Mutating a nanobody against a YjcQ family protein

The surface that this nanobody covers on the YjcQ family protein of Faecalibaculum rodentium is a patch of β-strands, studded with aromatic side chains and bordered by a helix. Nothing here is measured in a lab: every structure is a prediction, and each effect is judged from the computed interface.

Target: MYRKRKGSKSMAKDDYFVLVYKVLSYLYACLKKGKDVTPEMLDRHGPIFQGVPEKYYVYIFRNLIDGKYIKGPFIAEYEDKTEVWKVDESTITPEGISYLMDNSTIEKVKQFLKDIKDVVPGI

Starting nanobody: QVQLQESGGGLVQAGGSLRLSCAASERTLSNYNMGWFRQAPGREREFLAQITKNLGTTYYAESVKDRTTISRDNAKNTVYLEMNNLNADDTGIYFCAAFKRVSPNSNTIRVYWGQGTQVTVSS

Co-folded model of the target and the binder:
Amino acid sequence: MYRKRKGSKSMAKDDYFVLVYKVLSYLYACLKKGKDVTPEMLDRHGPIFQGVPEKYYVYIFRNLIDGKYIKGPFIAEYEDKTEVWKVDESTITPEGISYLMDNSTIEKVKQFLKDIKDVVPGI
Amino acid sequence: QVQLQESGGGLVQAGGSLRLSCAASERTLSNYNMGWFRQAPGREREFLAQITKNLGTTYYAESVKDRTTISRDNAKNTVYLEMNNLNADDTGIYFCAAFKRVSPNSNTIRVYWGQGTQVTVSS
């Protein structure tokens, strides 16, 4: 009764796997095209992570690093704060490529790549 | 716990140079990678330069690479930042930082910040 509209195809923008696949597919596209990572694209306030709390942003990068899906960034811990440093140095690994290719959400990755073509040149 | 104290800040004329020092309270500064950051009013803290603990390899932010030098003197337990050809955009609080991995193979680093020293570039 609450929702009557048909055609609801929305996915939570902050869904863990959606955010991970956006990061990995962006990095893979950069790698394939020989393009440098755009710092704004992976920034906490950038297009991928808009509206995502800082703790969740850090959590996503920590898992990507610990899972060996990316390399380059560091988790920087100090007394009352944790940050991700060198985000623009992120590089997808073969493990990250395998993860991206084995996932059943390939349709979401394809749609995301179409959506960002107008925002990020060279994808 | 390492405690860091910056010195050498103050008022500098445009086109001039600055030389900052960062002294540690402990005599084990050689166990840390060292860096310099700065923060202009209303902006986020910006990386400037880093020097590694073992080989003394240096890294610089692209925006300041051509006019900046980081060095360390482990005997004096001190790290230095020299920057030439200053302009108004170089005004801010300059921070020394010490960092090391939380464990030998971790991609997590522990960061210790200094108190900061104000640098003001007059036109």

Numbering runs sequentially along each chain and follows no antibody scheme. At the start, the binder's CDR3 loop lies along a target strand, with backbone hydrogen bonds from N107, I109 and V111 to the target's I75 and E77. The binder's F37, F99, I109, V111 and W113 gather around the target's W85. Each step mutates the best design so far and is compared with it.

1. Q: What does F99W do in the binder's CDR3?

A: It is predicted to stabilize the complex. Phenylalanine packs against the target's W85, and tryptophan keeps that partner. The larger ring probably covers more of this hydrophobic surface. W99 is carried forward.

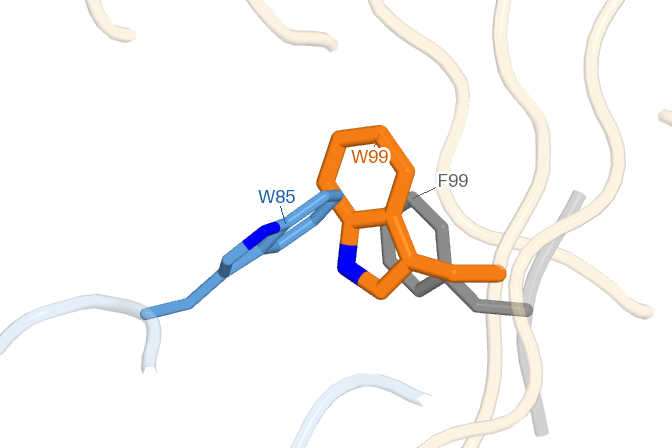
F99W beside the target's W85, with the old side chain gray, the new one orange and target residues blue. In every panel, a dashed line is a polar contact in that particular model; the description keeps to bonds found in a majority of the models.

2. Q: How does R110G, further along CDR3, fare?

A: The calculation disfavors it. Arginine lies against the target's E77 and forms a salt bridge with it, while glycine only grazes that residue. Losing the charge pair is a likely cost, and glycine may also loosen the paired backbone on either side. R110 stays.

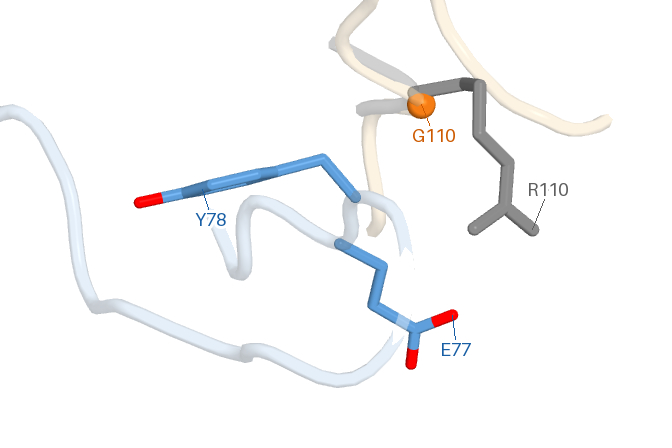
R110G with the target's E77 and Y78.

3. Q: What follows from R101W, also in CDR3?

A: This mutation is predicted to destabilize the complex. Arginine and tryptophan both pack against the target's F74, so the contacts do not explain the difference. Offering one aromatic ring to another is no guarantee of a gain, and R101 is kept.

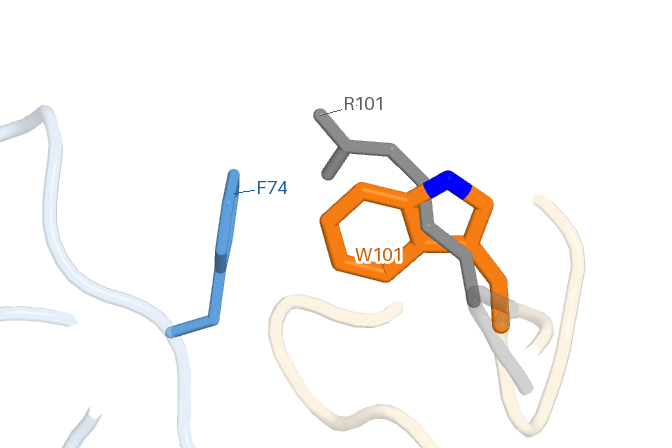
R101W with the target's F74.

4. Q: What about Q50T in CDR2?

A: It is disfavored by the calculation. Glutamine just brushes the target's K86, and the shorter threonine makes no consistent contact with the target. Reaching that lysine may be worth something, though the original contact is faint. Q50 remains.

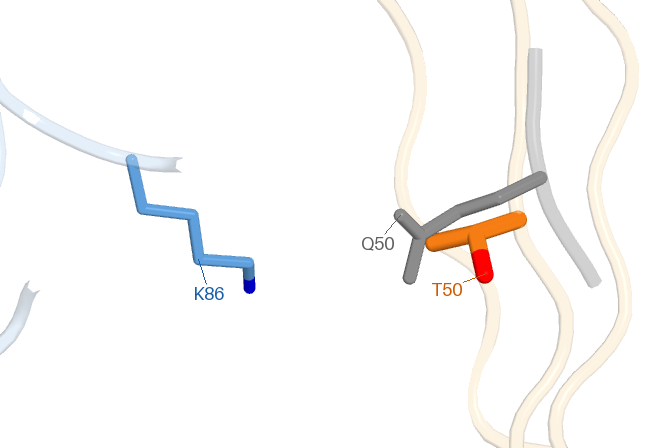
Q50T with the target's K86.

5. Q: What happens with I109L, in the middle of the paired stretch of CDR3?

A: The calculation favors it. Leucine keeps the backbone hydrogen bonds to the target's I75 and E77 and the packing against F74 and W85, while giving up isoleucine's contact with A76. Since no partner is gained, the benefit may come from shape: leucine branches further from the backbone and could sit more easily among the rings. The best design so far now carries W99 and L109.

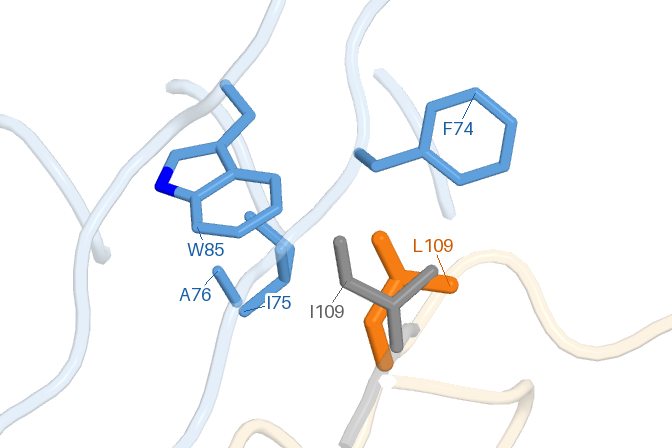
I109L with the target's F74, I75, A76 and W85.

6. Q: What is the effect of the CDR3 pair T108N/L109M?

A: The pair is predicted to destabilize the complex greatly. Beforehand, T108 rests on the target's I75 and E77, and L109 on F74 and W85. Afterwards, the binder has no reliable placement, so there are no new contacts to read. Asparagine suits a strand less well than threonine, and methionine is more flexible than leucine, but neither can be singled out. Both mutations are dropped.

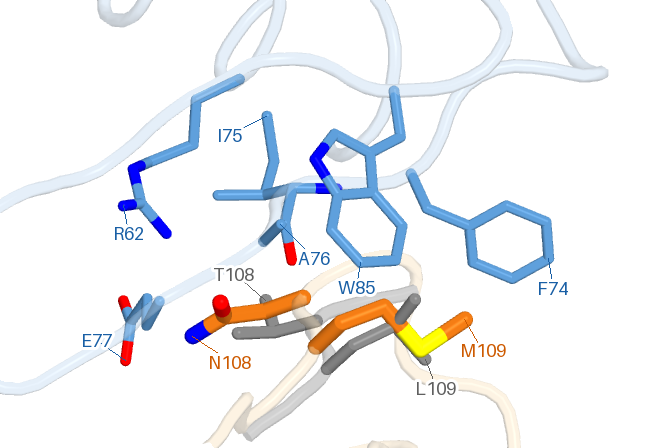
T108N/L109M laid onto the earlier design's pose, with the target's R62, F74 to E77 and W85.

7. Q: And L109V/V111N, in the same stretch?

A: The calculation strongly disfavors this pair and finds no convincing way to dock it. In the best design so far, V111 packs against the target's A76, Y78 and W85, and L109 against F74 and W85. Shortening one side chain and making the other polar plausibly undermines this hydrophobic cluster, though their shares are unknown. Neither is kept.

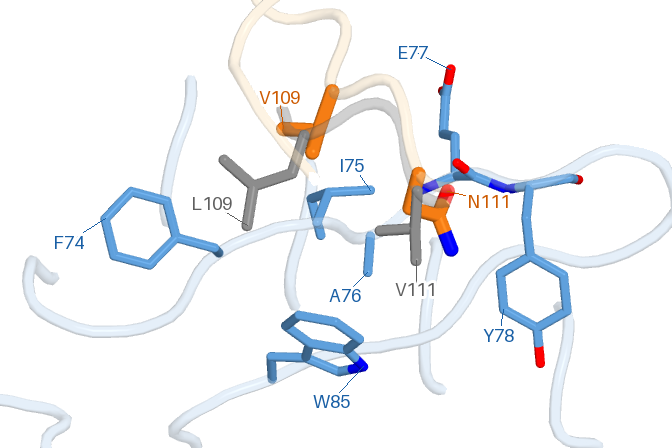
L109V/V111N laid onto the earlier design's pose, with the target's F74 to Y78 and W85.

8. Q: What does R110G do now that L109 is its neighbor?

A: It is predicted to destabilize the complex severely, a larger penalty than in step 2. Arginine again starts with a salt bridge to the target's E77, but this time the glycine variant cannot be placed with any certainty. The cost of a mutation can evidently depend on the surrounding sequence. R110 is retained.

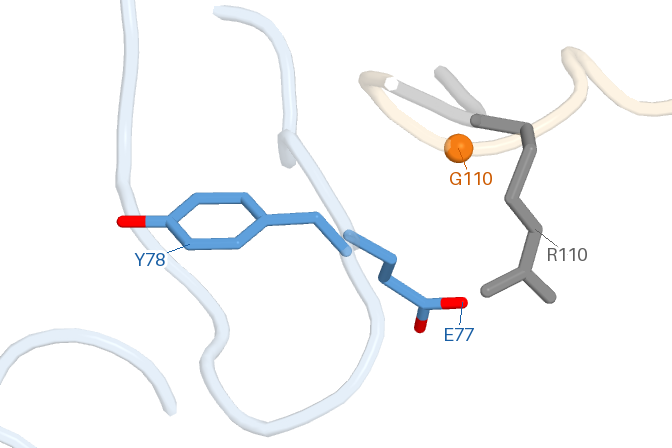
R110G laid onto the earlier design's pose, with the target's E77 and Y78.

9. Q: How does Q50D in CDR2 compare?

A: The calculation is essentially indifferent to it. Aspartate, like glutamine, only skims the target's K86, and no salt bridge appears despite the opposite charges. Elsewhere, a hydrogen bond from the binder's E44 to the target's H45 is lost. Together with step 4, this suggests that light contact with K86 is useful, while a negative charge brings no net benefit. The design keeps Q50.

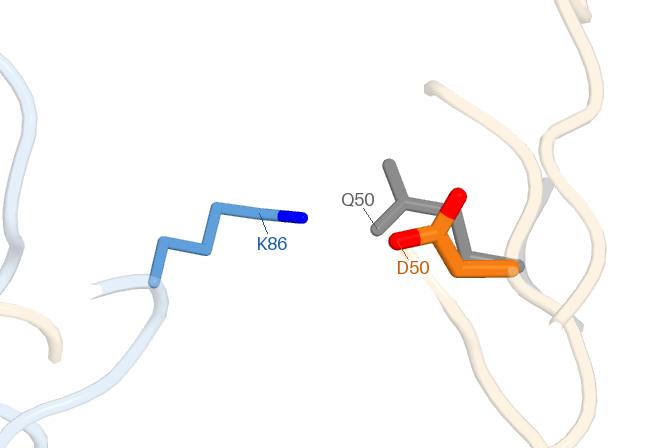
Q50D with the target's K86.

10. Q: What comes of V111I in CDR3?

A: Destabilization is predicted. Isoleucine retains valine's packing against the target's A76, Y78 and W85, along with the backbone hydrogen bond to E77. The contacts therefore offer no explanation, although a space that fits valine snugly might be crowded by an extra carbon. V111 stays.

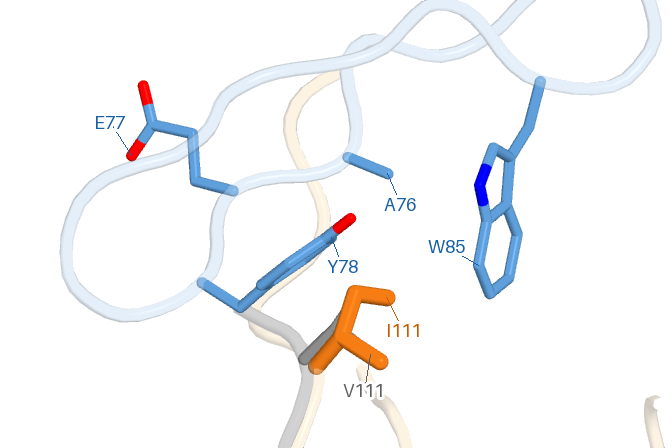
V111I with the target's A76, E77, Y78 and W85.

11. Q: Where does N107D/V111F, at both ends of the paired stretch, lead?

A: It is heavily disfavored, and the model settles on no dependable arrangement. N107 originally packs against the target's I65 and bonds through its backbone to I75, while V111 sits among A76, Y78 and W85. Aspartate would bring a negative charge near the target's D66, and phenylalanine would need much more room than valine. Either could be responsible, and both are discarded.

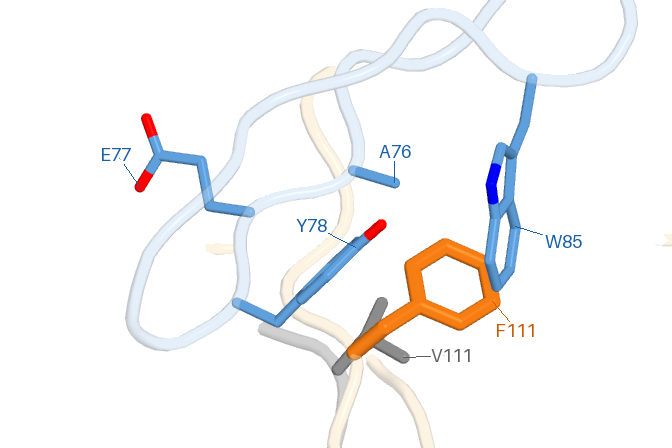
V111F laid onto the earlier design's pose, with the target's A76, E77, Y78 and W85.

12. Q: What does the CDR3 combination R101I/V111M do?

A: It is predicted to destabilize the complex sharply, leaving the binder's position uncertain. R101 normally lies on the target's F74, and V111 on A76, Y78 and W85. Both replacements are hydrophobic, so that property alone does not seem to be enough. The result fits a tight space at position 111, but the loss of arginine could matter too. Neither mutation goes forward.

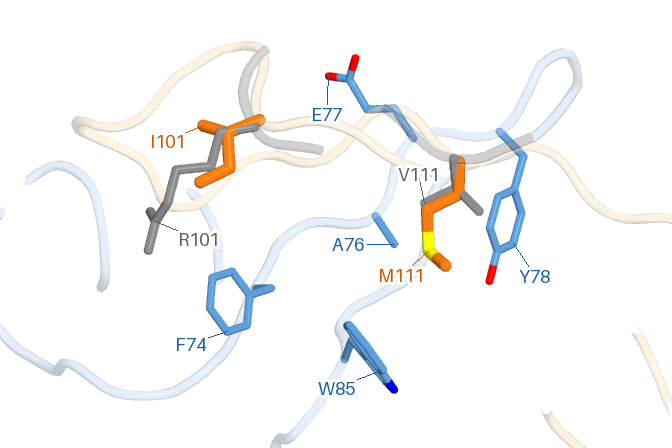
R101I/V111M with the target's F74, A76, E77, Y78 and W85.

13. Q: What is the verdict on R110Y in CDR3?

A: The calculation disfavors it by a wide margin. Arginine's salt bridge to the target's E77 is impossible for tyrosine, and no trustworthy binding geometry emerges. Since tiny glycine and bulky tyrosine both fare poorly, the positive charge is probably what counts. R110 remains.

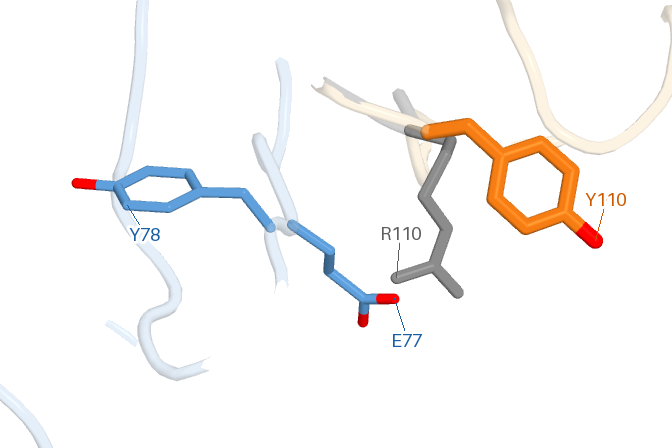
R110Y laid onto the earlier design's pose, with the target's E77 and Y78.

14. Q: How does R101H/L109G in CDR3 turn out?

A: A large destabilization is predicted, with no well-defined docking. Both original residues pack against the target's F74, and L109 also reaches W85. Glycine removes that side chain and frees a backbone that pairs with I75 and E77, while histidine is shorter than arginine and mostly uncharged. The two effects cannot be separated, and the pair is set aside.

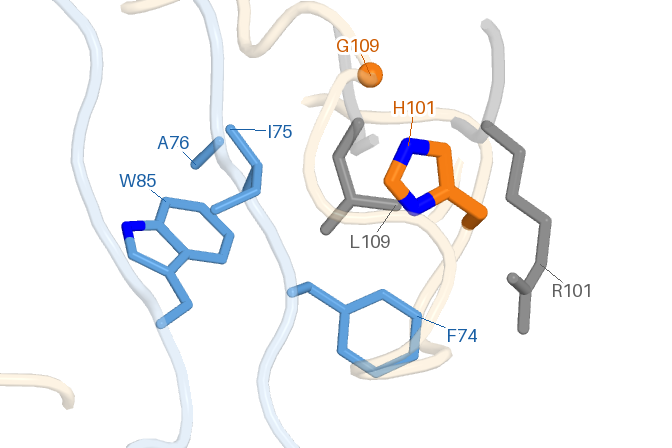
R101H/L109G laid onto the earlier design's pose, with the target's F74, I75, A76 and W85.

15. Q: What results from T57P/L109Y, in CDR2 and CDR3?

A: This pair is predicted to stabilize the complex. Position 57 has no lasting target contact as either threonine or proline. Y109 keeps the backbone bonds to the target's I75 and E77 and the packing on F74, but loses leucine's contact with W85.

Around it, the interface shifts. The binder's W99 now reaches the target's F74 as R101 leaves it, N107 gains a hydrogen bond to D66, and T108 gains one to R62. The bond from the binder's E44 to the target's H45 disappears. Tyrosine may reseat the loop closer to the helix, and proline may stiffen CDR2, but neither is tested alone. Both are carried forward.

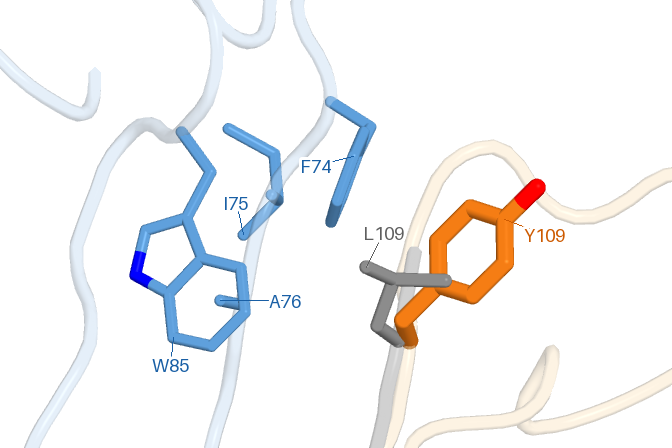
L109Y with the target's F74, I75, A76 and W85.

The best design overall carries T57P/F99W/I109Y relative to the start. The calculation favors it greatly over the starting nanobody and models its interface with confidence.

Final nanobody: QVQLQESGGGLVQAGGSLRLSCAASERTLSNYNMGWFRQAPGREREFLAQITKNLGPTYYAESVKDRTTISRDNAKNTVYLEMNNLNADDTGIYFCAAWKRVSPNSNTYRVYWGQGTQVTVSS

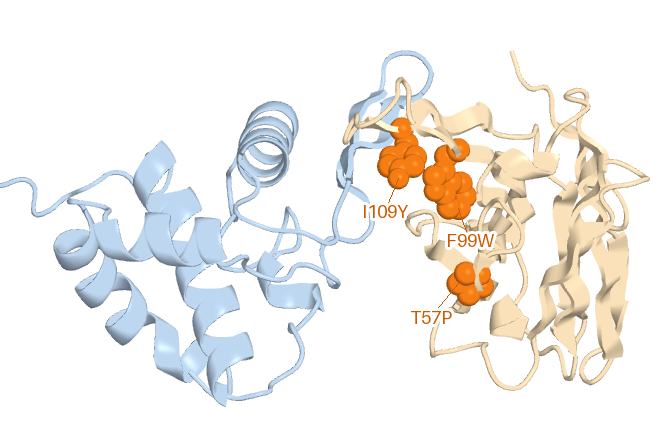
The whole final complex, with the target pale blue, the binder pale orange and the side chains that differ from the start as orange spheres.

What does this target want from a binder? The predictions favor a CDR3 whose backbone pairs with the target's I75 and E77 through positions 107, 109 and 111. They favor hydrophobic cover for the target's F74, Y78 and W85: tryptophan at binder position 99, leucine or tyrosine at 109 (the latter tested only with P57), and compact valine at 111. The framework's F37 and W113, never varied, complete that cover.

Around this core, the predictions favor arginine at 110 for the salt bridge to the target's E77. In the final model, the binder's N107, T108 and Q50 also supply hydrogen bonds to the target's D66, R62 and K86, respectively. The changes to avoid, by these calculations, are removing the charge at 110, enlarging V111, and placing tryptophan at 101 or threonine at 50. Small residues at 109 and a polar one at 111 also look unpromising, though that evidence comes only from paired mutations.